Fitting a nanobody to the loops of a PAAR domain-containing protein

A site made of loops poses a mixed chemical problem: its exposed nonpolar side chains need covering, while the backbone groups between them need hydrogen-bond partners once water is displaced. Here a nanobody faced such a site on a PAAR domain-containing protein from Betaproteobacteria. All structures and binding outcomes below came from computation rather than experiment.

Target sequence: MAQRPVIRKGDTTSHGGVVVTGDETVVIFGQPMARVGDQVTCPRCNGTHVIVEGIETTGSDRKTALEGMKTSCGATLIASQRFYQLG

Starting nanobody: QVQLVESGGGLVQAGGSLRLSCAASGNISSLNNMGWYRQTPGSQRELVATINNTRGSYAGNTNYVDSVKGRFTISGDNAKNTVYLQMSSLKPEDTAVYYCNLLDFNSYYNGLYNYWGQGTQVTVSS

Backbone model:
């Protein structure tokens, strides 16, 4: 299966939103990794939304968000780094 | 499994220097992130610095919390699986337990393994 980059706090969405929370103990190139339930802004849909898709990963209690996965308003997540990938 | 062994903590006067070391052993992939966090009583563990091991090289991928920029330097020695935190111009607010961290990416198993050392005390007296 194709690997996809891990999403981090500060990454954007297809609606122009921004991931605003992450796991502060899992820091990738200076930014916390994002997981299911992390908060995302959405200028198109107003208000705060959450990441709703992820993969199960060993050693994490919440599913890890990857590029192309969805937020609660239907936006897709866009990664800003391509070295750390899972799938 | 992976084990992390920290050393180099201690008591130092303000303005002084310390060098922390963290040696990692076990089966570690070529895509991993090592770093240092610190914690004071009653607070959450906070990031200090990270260094990324990309394809077996620690070159060029460091990040620091703003409060330590220009004073602390993280570096890695791939031959020893060891990372260092050189702390200079130490301040009393740097007093904390410092924890080594290793985040190992194992793409074969969708493994994201987060390992922690036992911590080493750094005390900076005024």
């Amino acid at each position: 299966m194709a690997q996809r980059p891990v999403i981090r706090k500060g990454d954007t969405t297809s609606h122009g939103g921004v991931v605003v929370t992450g796991d502060e103990t899992v820091v990738i190139f200076g930014q916390p990794m994002a997981r299911v339930g992390d908060q995302v802004t959405c200028p198109r849909c107003n208000g705060t939304h959450v990441i709703v898709e992820g993969i199960e990963t060993t050693g994490s209690d919440r599913k890890t968000a990857l590029e192309g996965m969805k937020t609660s308003c239907g936006a897709t997540l866009i990664a800003s780094q391509r070295f750390y990938q899972l799938g | 499994q992976v084990q992390l062994v920290e050393s180099g903590g201690g008591l130092v006067q303000a303005g002084g220097s310390l060098r922390l070391s963290c040696a990692a052993s076990g089966n570690i992939s070529s895509l991993n992130n090592m770093g240092w966090y610190r914690q004071t009583p009653g607070s959450q563990r906070e990031l200090v610095a990270t260094i990324n091991n990309t394809r077996g090289s620690y070159a060029g991928n460091t990040n620091y919390v703003d409060s330590v920029k220009g004073r602390f330097t993280i570096s890695g020695d791939n031959a020893k699986n060891t990372v260092y935190l050189q702390m200079s111009s130490l301040k009393p607010e740097d007093t904390a337990v410092y924890y080594c961290n290793l985040l190992d990416f194992n793409s074969y198993y969708n493994g994201l393994y987060n390992y922690w050392g036992q911590g080493t005390q750094v005390t900076v007296s005024s």

Residues are numbered sequentially along each chain, without an antibody scheme, and every change was in the binder. At the start, its framework, CDR1 and CDR2 lay along target residues T25 to G30, F83 and Y84, while CDR3 also reached target M33, T58, L86 and G87.

The first design made G111->D + L112->F + Y113->V in CDR3. G111 had grazed target T58 and L86, L112 had rested on target M33 and shared a backbone hydrogen bond with target T58, and Y113 had leaned on that same threonine. The result was a large predicted loss, with no reliable bound arrangement. Crowding at 111 or 112 was a possible cause, but the changes could not be separated.

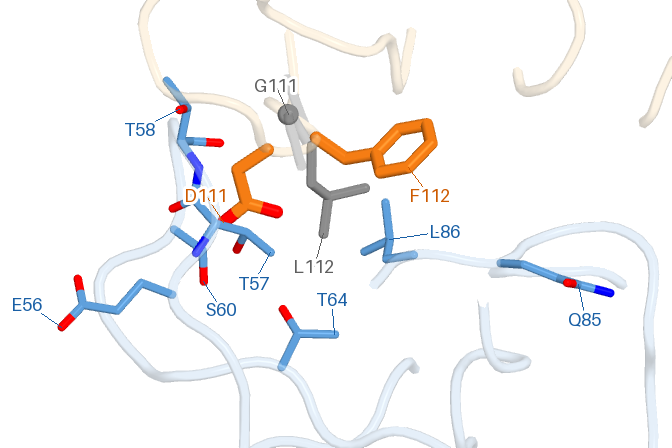
L112->F + G111->D overlaid on the earlier pose near target T57, T58 and L86, with old side chains gray, new ones orange and target residues blue. In every panel, a dashed line is a polar contact in that particular model; the discussion ignores those that don't recur across predictions.

L103->F enlarged a CDR3 leucine that sat against target V26. This design scored far below the start and could not be placed with confidence. Both side chains are nonpolar, which suggested that the ring's size or shape was the trouble.

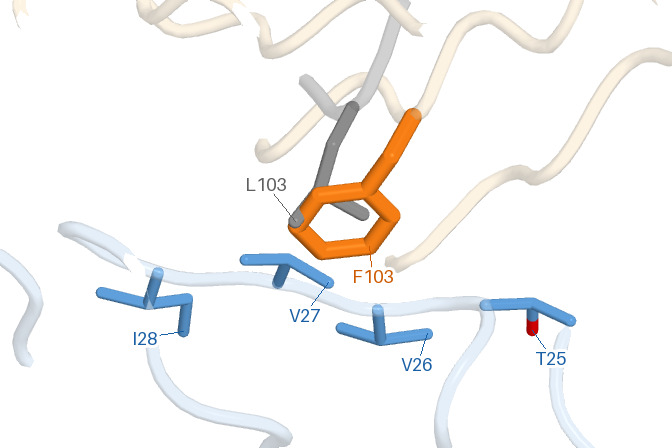
L103->F beside target T25, V26, V27 and I28.

N114->Q lengthened a CDR3 amide that hydrogen-bonded to the backbone of target T25. It was probably a poorer predicted binder than the start. Glutamine kept that bond and added another to T25, but binder N110 lost its backbone bond to target T58. The longer side chain may have shifted the loop, trading one bond for another.

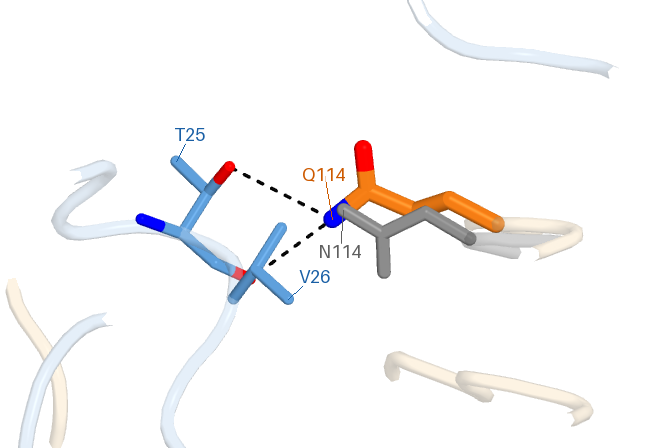
N114->Q beside target T25 and V26.

L112->G removed the side chain covering target M33, at a position whose backbone paired with target T58. The change was predicted to impair binding severely, leaving no trustworthy pose. Glycine can still make backbone bonds, so lost nonpolar contact or added loop flexibility seemed the likelier cause.

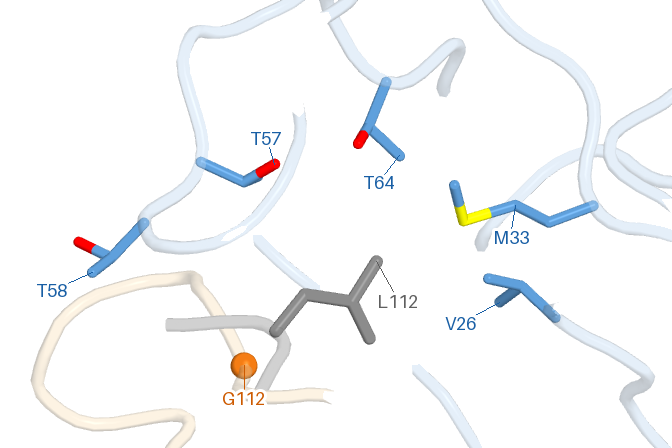
L112->G overlaid on the earlier pose near target V26, M33 and T58.

In CDR2, N52->E replaced an asparagine that touched target F29 and hydrogen-bonded to target Y84. This was predicted to improve binding, and it became the best design so far. Glutamate kept both contacts and added a bond to the backbone of F29, although binder Y37 lost its bond to the backbone of target T25. The extra carbon plausibly brought a good hydrogen-bond acceptor within reach of a backbone NH.

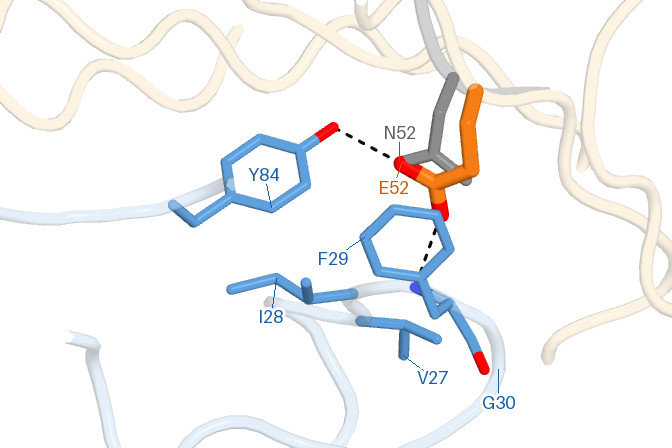
N52->E beside target I28, F29 and Y84.

With E52 in place came F105->T + L112->Y + Y113->L. In CDR3, F105 had nestled among target V6, I28, Y84 and L86, L112 had engaged target M33 and T58, and Y113 had met target T58 and G59. The design scored far below the best so far and had no convincing pose. Threonine may have covered the nonpolar patch poorly, or tyrosine may have been too bulky at 112.

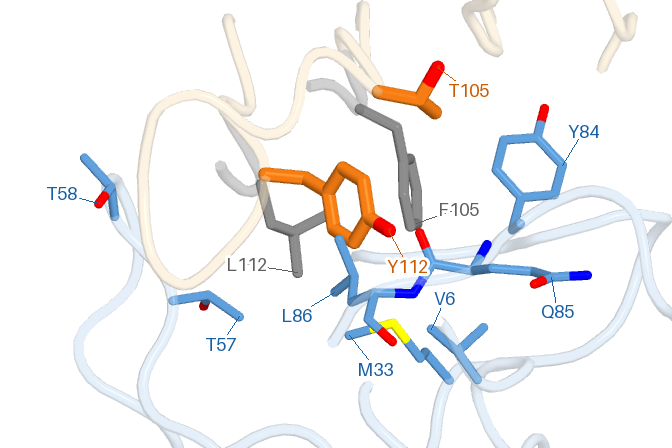
L112->Y + F105->T overlaid on the earlier pose near target V6, M33, Y84 and L86.

F105->L + N110->H + N114->P altered the same phenylalanine and two CDR3 asparagines. N110 had bonded to the backbones of target T58 and G87, and N114 to that of target T25. A large predicted loss followed, and the new contacts were uncertain. Proline lacks asparagine's amide and constrains the backbone, making it one suspect among the three.

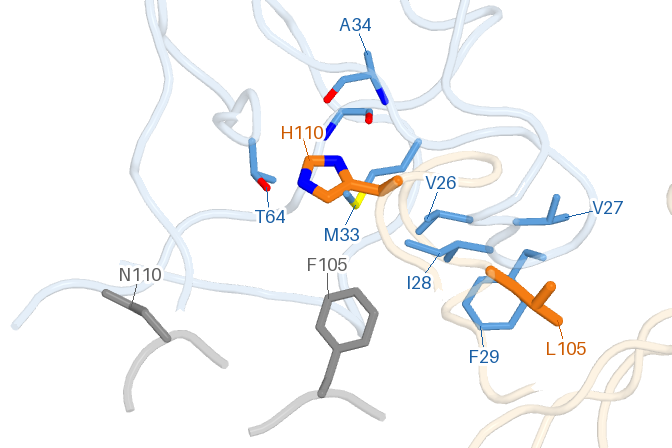
N110->H + F105->L overlaid on the earlier pose, with target V26, I28, F29 and M33.

N33->K + S107->K introduced two positive charges. N33 in CDR1 had bonded to the backbone of target V27, while S107 in CDR3 only brushed target Q3, Q85 and L86. The pair was predicted to be very harmful, and no dependable complex emerged. A long lysine may have been unable to reproduce asparagine's short-range bond, though neither change was tried alone.

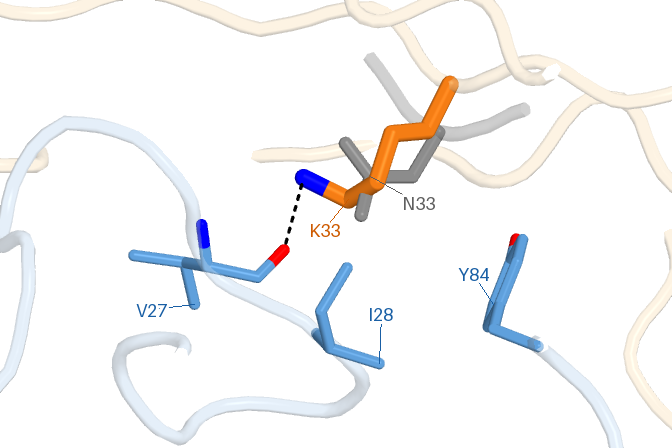
N33->K beside target V27, I28 and Y84.

L31->F + Y113->R changed a CDR1 leucine lying on target Y84 and the tyrosine against target T58 and G59. Predicted binding was about the same, and the pair was not kept. F31 settled against target F83, while R113 made only glancing contact with target T58. Both positions appeared tolerant, unless opposite effects cancelled.

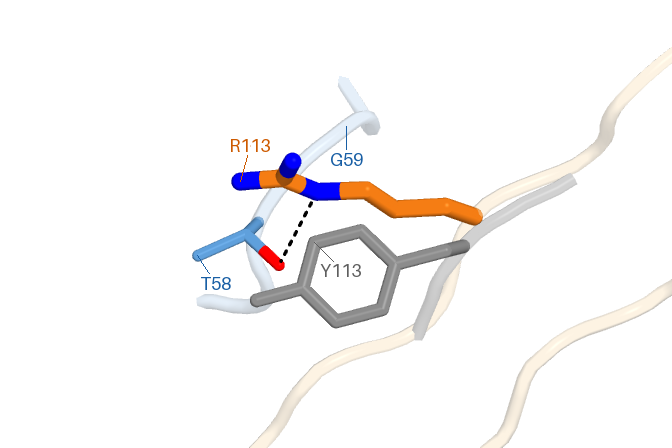
Y113->R beside target T58 and G59.

Y58->A + Y109->N removed two binder rings. Y58 in CDR2 had no lasting contact with the target, and Y109 in CDR3 only skimmed target T58. This was a better predicted binder, so both changes joined E52 in the best design so far. Neither new residue touched the target steadily, though binder T54 gained contact with target Y84. The direct contacts did not explain the gain.

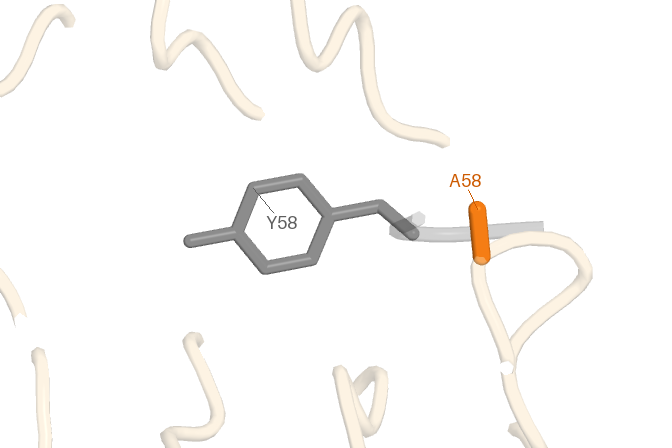
Y58->A with the old binder overlaid on the new pose and no target residue close enough to draw.

E52->N restored the original asparagine where glutamate had bonded to target Y84 and the backbone of target F29. It scored below the best design so far, and E52 stayed. The backbone bond disappeared, while the Y84 bond and the contact with F29 remained. Binder T54 also left target Y84, and binder T50 met target V27. Seeing the effect in both directions strengthened the inference that glutamate's extra bond mattered.

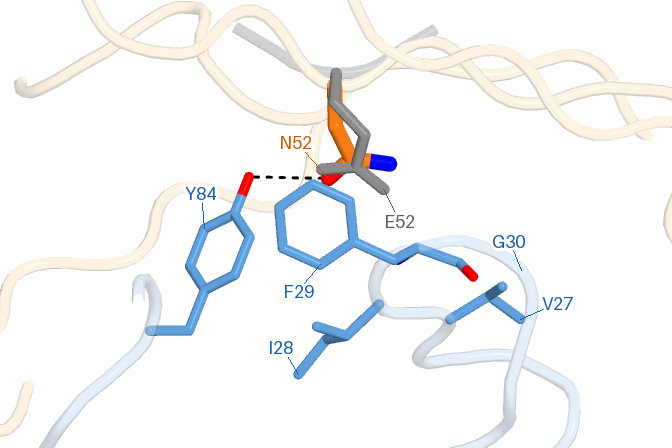
E52->N beside target V27, F29 and Y84.

E52->D + L103->I + F105->R changed the glutamate bonded to target F29 and Y84, the leucine on target V26, and the ring against target V6, Y84 and L86. Together they were predicted to impair binding greatly, with no clear docking position. Aspartate's shorter reach, isoleucine's earlier branching or arginine's charge in a nonpolar patch could each have contributed.

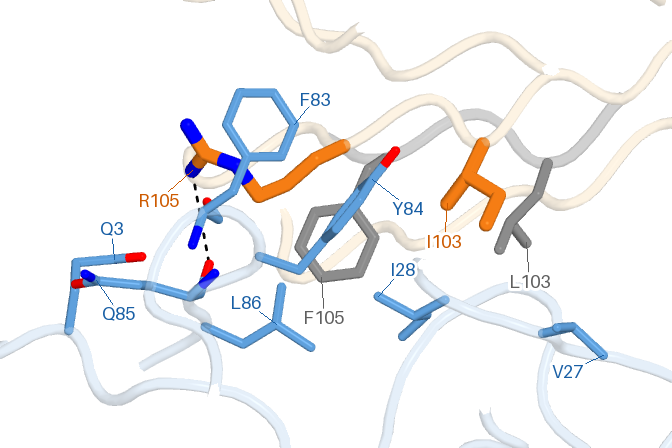
F105->R + L103->I near target V27, I28, Y84 and L86.

T54->R + G111->A + L112->A spanned CDR2 and CDR3. T54 had fitted against target F29, F83 and Y84, G111 had lightly touched target T58, and L112 had covered target M33. The design was a far poorer predicted binder whose placement was unreliable. Shortening L112 echoed the glycine result, although arginine among the aromatic rings or a methyl group at 111 might also have hurt.

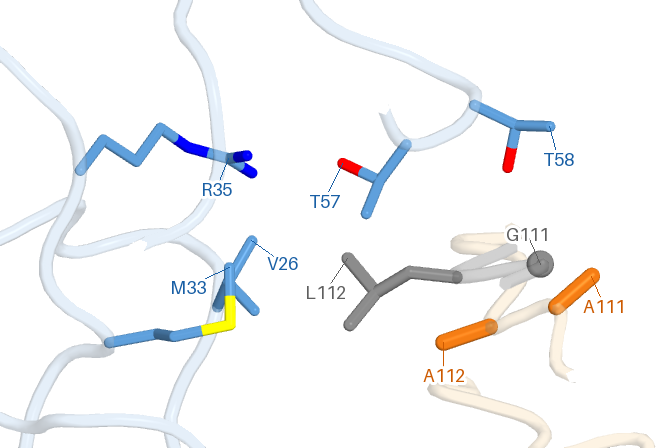
L112->A + G111->A overlaid on the earlier pose near target V26, M33 and T58.

S30->G + A58->L + F105->I combined changes at two binder positions lacking steady target contact, in CDR1 and CDR2, with another replacement of the ring on target V6, Y84 and L86. This brought a predicted gain, and all three were carried forward. I105 lay against target I28, Y84 and L86, while binder G30 and L58 still made no steady contact. Binder L31 gained contact with target F83, and binder S107 a hydrogen bond to target Q3. Isoleucine may have suited the patch by being compact and nonpolar, but its share of the gain was not isolated.

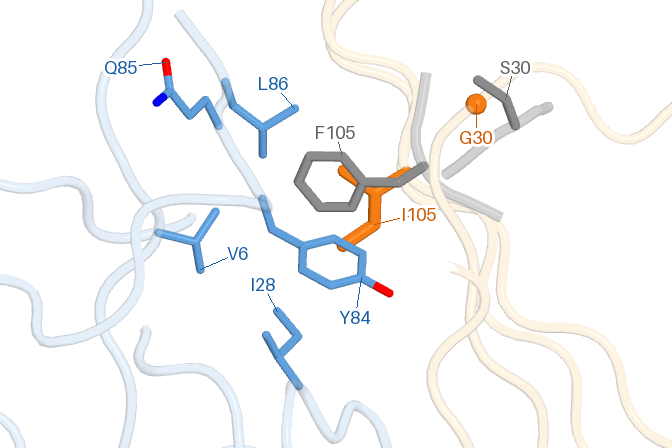
F105->I + S30->G, with target V6, I28, Y84 and L86.

T50->D + L103->I + N110->H replaced a CDR2 threonine grazing target V27 and G30, the leucine on target V26, and the asparagine bonded to target T58 and G87. It scored far below the best design so far and yielded no credible pose. Burying a charge near V27 may have been costly. I103 and H110 had each appeared in an earlier large predicted loss, but never alone.

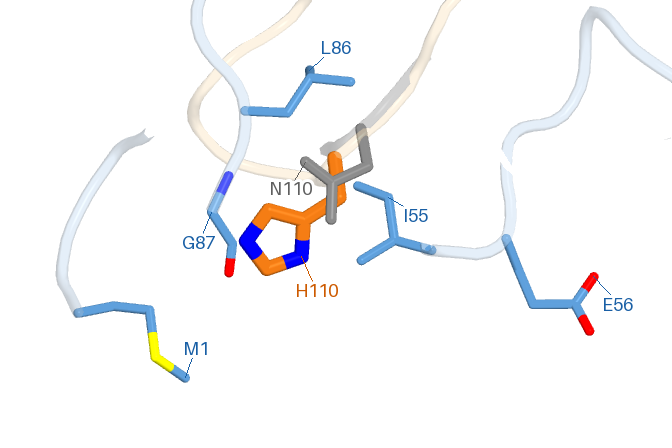
N110->H near target I55, E56, L86 and G87.

N109->F put a ring back where asparagine only just reached target T58. The change was predicted to be harmless but no help, and was not kept. Phenylalanine made no persistent target contact, so its nonpolar surface presumably had nothing to cover.

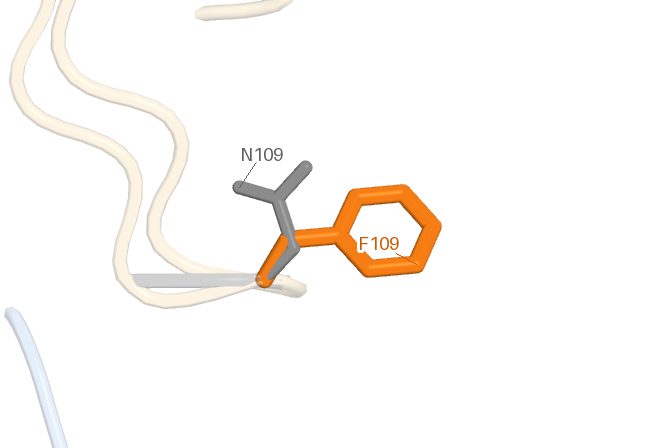
N109->F, with no target residue close enough to draw.

The best design overall carried S30->G + N52->E + Y58->L + F105->I + Y109->N. It was a far better predicted binder than the start, with a confidently modelled interface.

Final nanobody: QVQLVESGGGLVQAGGSLRLSCAASGNISGLNNMGWYRQTPGSQRELVATIENTRGSLAGNTNYVDSVKGRFTISGDNAKNTVYLQMSSLKPEDTAVYYCNLLDINSYNNGLYNYWGQGTQVTVSS

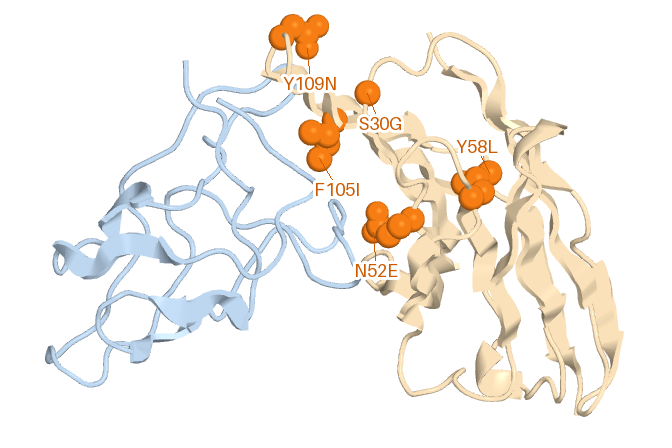
The whole final complex, with the target pale blue, the binder pale orange and side chains that differ from the start as orange spheres.

The predictions favored a binder that paired with this target's exposed backbone and covered its nonpolar patches with moderately sized side chains. The clearest preference was for glutamate at binder position 52, reaching target Y84 and the backbone of target F29. Single changes also supported leucine at 103 against target V26, leucine at 112 against target M33 and, less surely, asparagine at 114 beside target T25. Position 105 accepted nonpolar isoleucine or phenylalanine against target Y84 and L86. Binder N33 and N110 supplied further bonds to the target backbone, though their importance was tested only in combinations.

Binder positions 58 and 109, and perhaps 31 and 113, allowed more variety. The predictions argued against phenylalanine at 103 and against stripping the side chain from 112. More tentatively, they disfavored proline at 114, histidine at 110, any enlargement of G111, and new charges at 33, 50, 54 or 105.